Designing a nanobody against a plasmid stabilization protein

The binder covers a mostly helical surface on a plasmid stabilization protein from Alphaproteobacteria. The surface includes a short loop and part of a strand, and it mixes acidic side chains, arginines and nonpolar residues. The binder is a 124-residue nanobody whose binding loops are called CDR1, CDR2 and CDR3.

Target sequence: MNLIYLADAVADIEAIGDYIAQDDPEQARRFLTSLRQFIESIADNPQRFRERVEWGRSVRAANFRKYLIIFEHDDEAVYVLRVASGRRNIVALLSDGPH

Starting binder: EVQLVESGGGLVQPGGSLRLSCAASGFTFSSYYMSWVRQAPGKGLEWVAVISKSGRRTDYVDSVKGRFTISRDNAKKSLYLQMNSLRAEDTAVYYCARGGSFPILFGGPGSVVRGQGTLVTVSS

Co-folded model of the target and the binder:
């Protein structure tokens, strides 16, 4: 299944990498390489992750360390929407949510 | 205004050496990790080397390990790349970049703050 990173997810990944790399760029590279490999594994079987209908969209999530990878899929691809730390901001991260 | 100005590129024979420099202005240089990235003709950006804000930690793409050395001088707001044992495959435009280089691992350019670049051509 194809894997597509949306712009917000790319920006999230950039921010994570920049945060670590200020003091430890080797650790940033290793961590983000592992994150990429994990996200690629989602595309192999995205159905194994439950839909999170409580967030008001047909999205799924996978945990990696302290991060939550928020994605959706169709018959053609997995779309990575966000890569976020913590759970309390998820509805806001998906933008036009509950308000 | 953030500015990054690369210099030191040129034509060199295989096995030769070049030293690239980058002059930074318009931001607190010592607060940012810095990178060298390159773009070979007809290819996307490739991450080459990275250095922590203090200069104490570095990392390199495997193809340049042992040949290239990244360094910085925070007092002079300058970043450097010493390139030794140059090979034809090192031919590229080299860019000094402030942060934002890790999206390259995901196949995209990211939002890399970089200069205009300096051309390095390795040819016999």

Residues are numbered sequentially along each chain, not by an antibody scheme. However plausible they look, all structures and outcomes here are computed, not measured. Each design applies one or more swaps to the best design so far, initially the starting binder.

1. Problem: Would you expect G100R to destabilise the complex? Solution: No, stability likely stays about the same. In CDR3, Gly100 hydrogen-bonds through its backbone to target Asp18. Arginine trades this for a salt bridge to target Glu14, while binder Leu105 and Phe106 lose some contacts and gain others. These changes may cancel, and the swap is not kept.

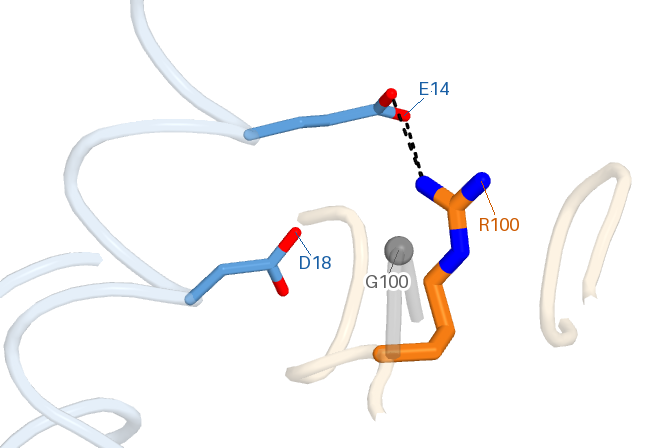
G100R beside target Glu14 and Asp18, with the old side chain gray, the new one orange and target residues blue. These views use one predicted model apiece and draw its polar contacts as dashes; some don't hold up in repeat predictions, and the text doesn't count them.

2. Problem: Does Y32Q+R57Y+F102E compromise binding? Solution: Yes, predicted binding is far worse, and the swaps are dropped. Beforehand, binder Tyr32 grazes target Gln22, binder Arg57 pairs with target Asp24, and binder Phe102 nestles among target Ala21, Ala28, Arg29 and Leu32. The variant cannot be placed reliably. A charge in that largely nonpolar site is a plausible cause, though no swap is tested alone.

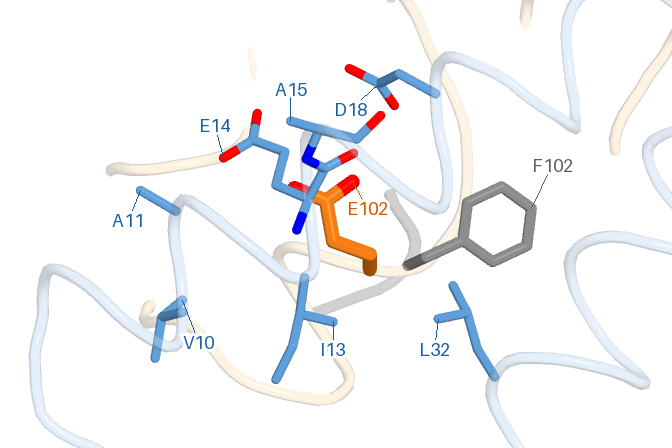
F102E overlaid on the earlier pose, with target residues including Ile13, Glu14, Asp18 and Leu32.

3. Problem: What is the net effect of L105V on binding? Solution: Essentially none is predicted, so leucine stays. In CDR3, Leu105 rests against target Arg29 and makes a backbone hydrogen bond to target Arg36. The shorter valine instead touches target Leu32 and Arg36, and binder Phe106 reaches target Leu35. The new packing seems to offset what is lost.

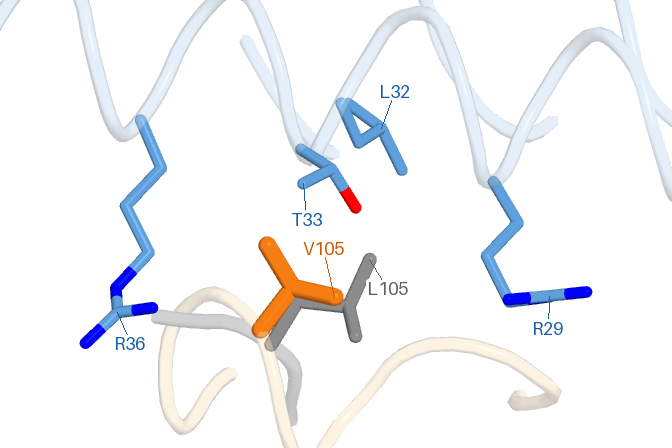
L105V with target Arg29, Leu32, Thr33 and Arg36.

4. Problem: What happens to affinity when G100Y is introduced? Solution: Predicted affinity falls sharply, and glycine stays. No dependable structure shows what becomes of the backbone bond to target Asp18. Since arginine is tolerated here, size alone is an unlikely explanation. A rigid ring may fit less easily than a flexible chain.

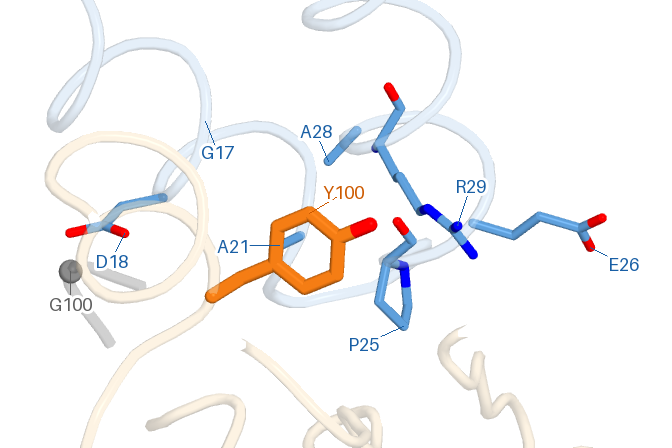
G100Y overlaid on the earlier pose, with target residues including Gly17, Asp18 and Ala21.

5. Problem: How is the thermodynamic favourability of binding affected by Y33H+V50N+G110E? Solution: It is predicted to go down, and the swaps are discarded. In CDR1, Tyr33 hydrogen-bonds to target Asp18 and Gln22. In CDR2, Val50 touches target Pro25, while binder Gly110 has no steady partner. The variant's placement is uncertain, so disruption of these contacts is only a possible cause.

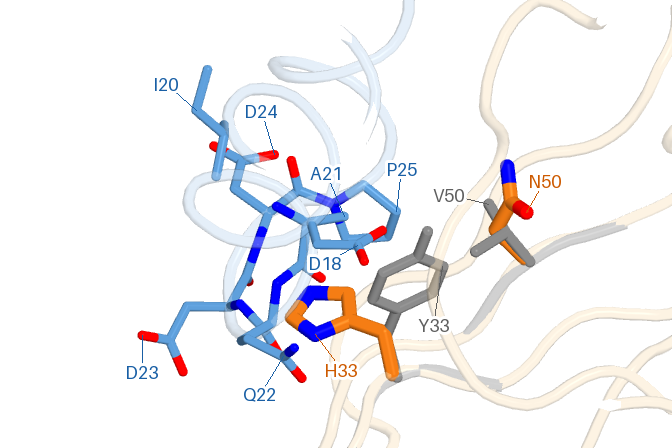
Y33H+V50N overlaid on the earlier pose, with target residues including Asp18, Gln22 and Pro25.

6. Problem: Would you expect R57Y+P103L+S111L to destabilise the complex? Solution: Yes, it is likely much less stable, and nothing carries forward. Binder Pro103 and Ser111 originally meet target Glu14, the serine through a hydrogen bond. No clear binding mode emerges for the variant. Leucine lacks serine's hydroxyl and tyrosine cannot form a salt bridge with target Asp24, so lost polar pairing may contribute.

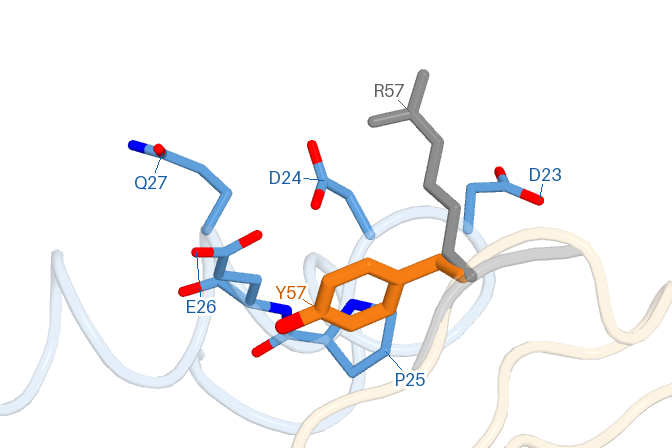
R57Y overlaid on the earlier pose, with target Asp23 through Gln27.

7. Problem: Does K53D compromise binding relative to the best design so far? Solution: Yes, severely in the prediction, so lysine stays. In CDR2, Lys53 forms a salt bridge with target Asp23 and a backbone hydrogen bond with target Gln22. The new contacts are unresolved, but reversing the charge probably turns attraction into repulsion.

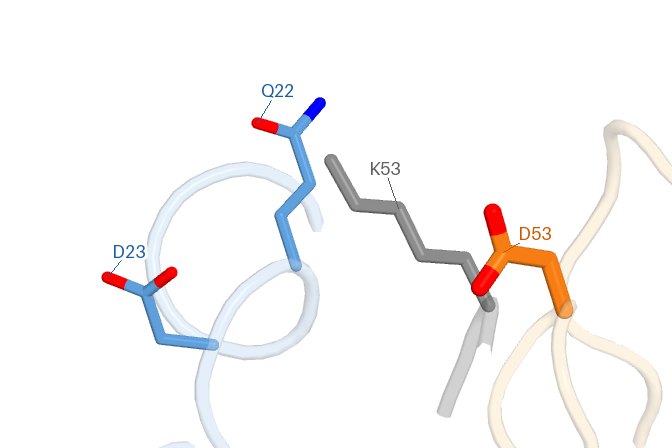
K53D with target Gln22 and Asp23.

8. Problem: What is the net effect of G108L on binding? Solution: A large predicted gain makes this the best design so far. In CDR3, Gly108 has no steady target contact, whereas leucine lies against target Tyr5 and Val10. Binder Phe106 also reaches target Leu35, and binder Ser111 adds a backbone hydrogen bond to target Glu14. Covering more nonpolar surface probably drives the gain, and Leu108 carries forward.

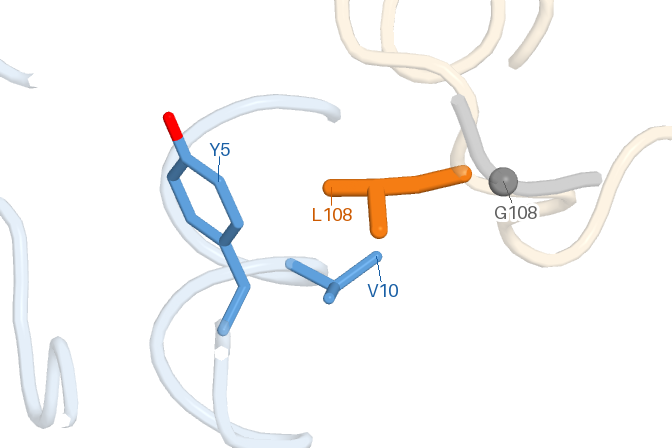
G108L with target Tyr5 and Val10.

9. Problem: What happens to affinity with F102E+F106R+L108T? Solution: Computed affinity drops steeply, and the swaps are rejected. The original CDR3 side chains cover a nonpolar stretch of the target that includes Tyr5, Val10, Ile13, Ala21 and Leu32. The variant has no trustworthy pose. Charged and polar replacements would presumably give up water here for little return.

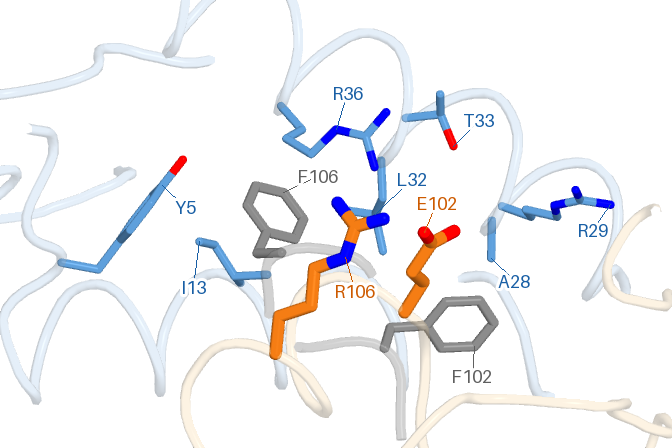
F102E+F106R overlaid on the earlier pose, with target residues including Tyr5, Ile13, Leu32 and Arg36.

10. Problem: How does Y33F affect the favourability of binding? Solution: It goes down in the model, so tyrosine stays. The ring still touches target Ala21 and Gln22, but the hydrogen bonds to target Asp18 and Gln22 disappear, and CDR2 contacts shift. The swap removes only a hydroxyl, which suggests that its bond to Asp18 helps seat the binder.

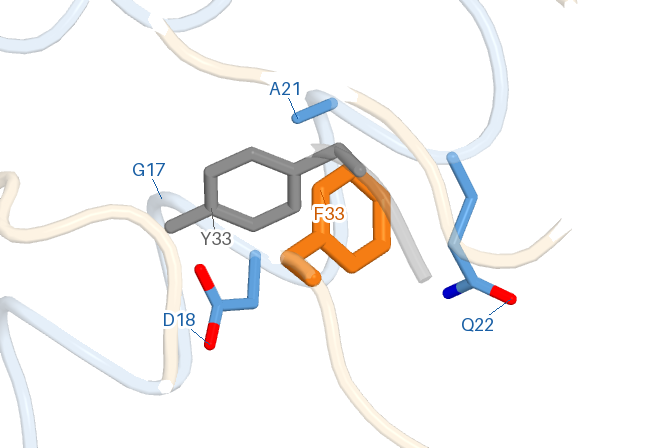
Y33F with target Gly17, Asp18, Ala21 and Gln22.

11. Problem: Would you expect L105I to destabilise the complex? Solution: Yes, it is likely destabilised, and leucine is retained. Isoleucine keeps both the packing against target Arg29 and the backbone bond to target Arg36, so the contacts do not explain the loss. Nor is branching near the backbone a sufficient answer, since valine is tolerated in the starting binder.

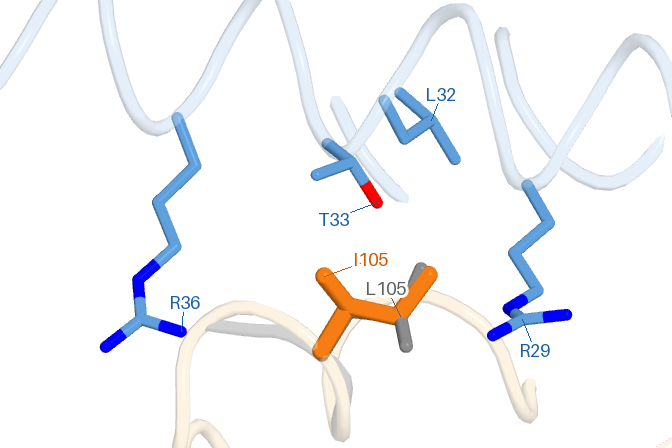
L105I with target Arg29, Leu32, Thr33 and Arg36.

12. Problem: Does R57S+P103I+S111R compromise binding? Solution: Yes, predicted binding weakens, and the swaps are set aside. Binder Ser57 keeps arginine's contact with target Pro25 but loses Asp24. Binder Ile103 adds target Ile13 to proline's contacts, while binder Arg111 keeps only the backbone bond to target Glu14. The losses at acidic residues may outweigh the extra packing.

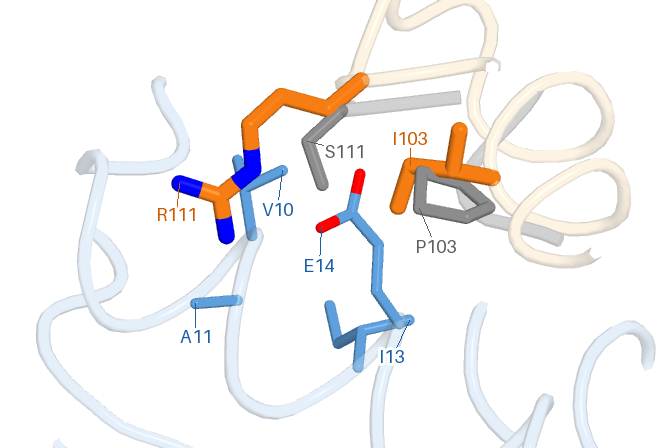
P103I+S111R with target Val10, Ala11, Ile13 and Glu14.

13. Problem: What is the net effect of R57S+G99R+L108P? Solution: A large loss in binding is predicted, so design 8 stands. In that design, binder Arg57 touches target Asp24 and Pro25, binder Gly99 brushes target Asp18, and binder Leu108 covers target Tyr5 and Val10. The variant's position is unclear. Proline may sacrifice that packing, and either CDR3 swap could reshape the loop.

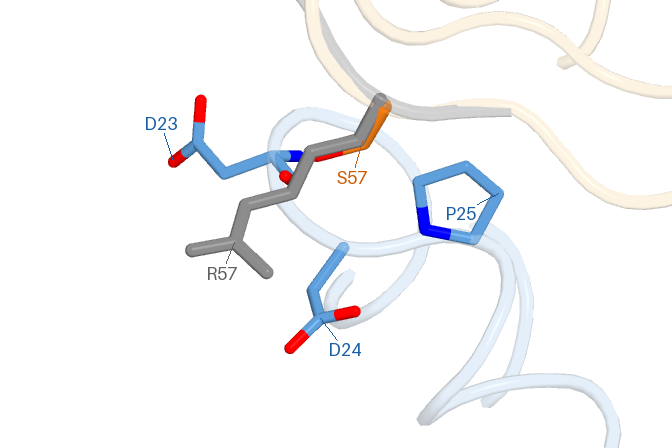
R57S overlaid on the earlier pose, with target Asp23, Asp24 and Pro25.

14. Problem: What happens to affinity when K53V+R57G+L105K is introduced? Solution: It is expected to fall a long way, and none of the swaps is kept. Binder Lys53 and Arg57 lie along the target's acidic stretch from Gln22 to Pro25, and binder Leu105 meets target Arg29. Without a reliable structure, we can only infer that removing positive charge near aspartates and adding it near arginine is costly.

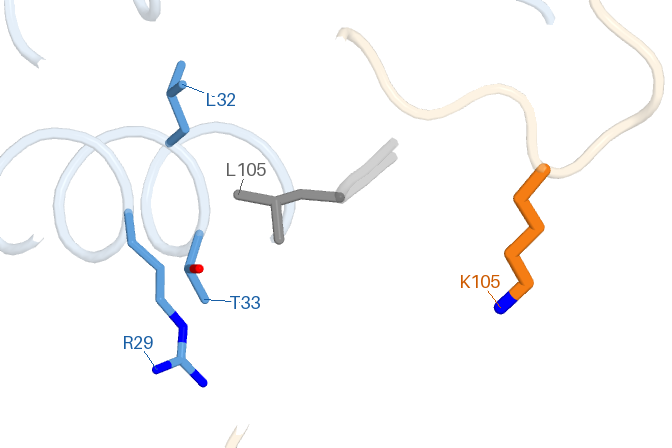
L105K overlaid on the earlier pose, with target Arg29, Leu32 and Thr33.

15. Problem: How is the favourability of binding affected by S52L+G100R+L105F? Solution: It goes far down in the prediction, and the swaps are dropped. Binder Ser52 originally sits against target Asp23 and Pro25, while binder Gly100 and Leu105 make backbone bonds to the target. The new arrangement is uncertain. G100R alone is neutral in the starting binder, so crowding at position 52 or 105 is a reasonable suspicion.

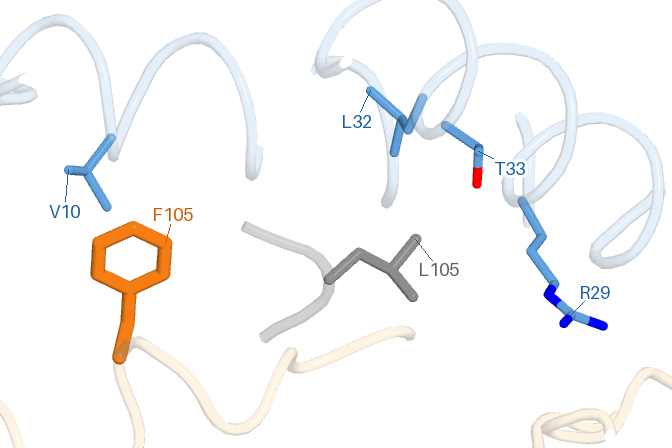
L105F overlaid on the earlier pose, with target Val10, Arg29, Leu32 and Thr33.

16. Problem: Would you expect R57K+F102Y+V112L to destabilise the complex? Solution: No, it is likely stabilised, and the swaps are kept. Binder Tyr102 preserves phenylalanine's packing and adds a hydrogen bond to the backbone of target Pro25. Binder Lys57 forms a salt bridge to target Asp24 that arginine lacks in design 8. Binder position 112 has no steady contact before or after, and binder Tyr60 loses its backbone bond to target Arg29. Either new polar contact could help, but no swap is isolated.

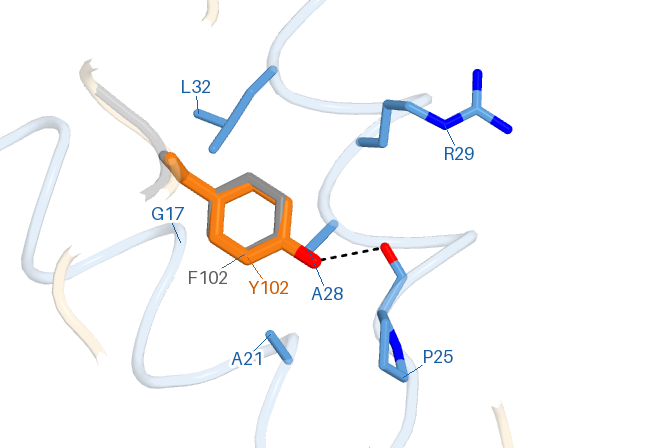
F102Y with target Gly17, Ala21, Pro25, Ala28, Arg29 and Leu32.

Design 16 is the best overall. It carries R57K+F102Y+G108L+V112L and is predicted to bind far better than the start, with a confidently modelled interface.

Final binder: EVQLVESGGGLVQPGGSLRLSCAASGFTFSSYYMSWVRQAPGKGLEWVAVISKSGRKTDYVDSVKGRFTISRDNAKKSLYLQMNSLRAEDTAVYYCARGGSYPILFGLPGSLVRGQGTLVTVSS

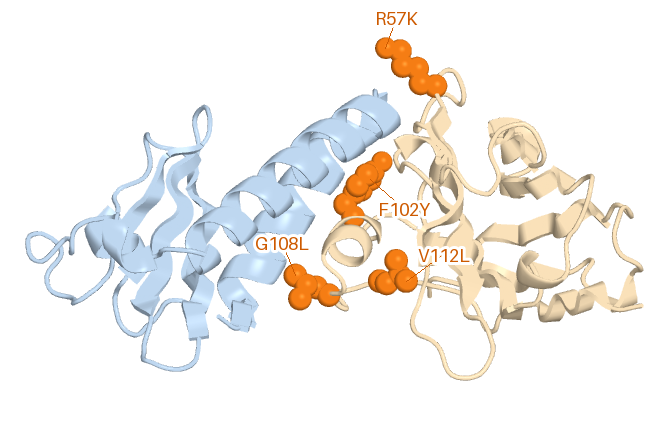
The final complex, with the target pale blue, the binder pale orange and side chains that differ from the start as orange spheres.

For this target, the predictions favour a CDR3 that covers the nonpolar surface. The clearest evidence is for leucine at binder position 108, over target Tyr5 and Val10. The best design also has aromatic rings at 102 and 106 around target Leu32, and leucine at 105. Toward the target's acidic residues, the predictions favour binder Tyr33 for Asp18 and binder Lys53 near Asp23. Less directly, they support a positive side chain at binder position 57 for Asp24 and serine at 111 for Glu14.

On the binder, they argue against aspartate at 53, phenylalanine at 33, tyrosine at 100 and isoleucine at 105. Charges at 102, 105 and 106 also look best avoided, although that evidence comes only from combined swaps.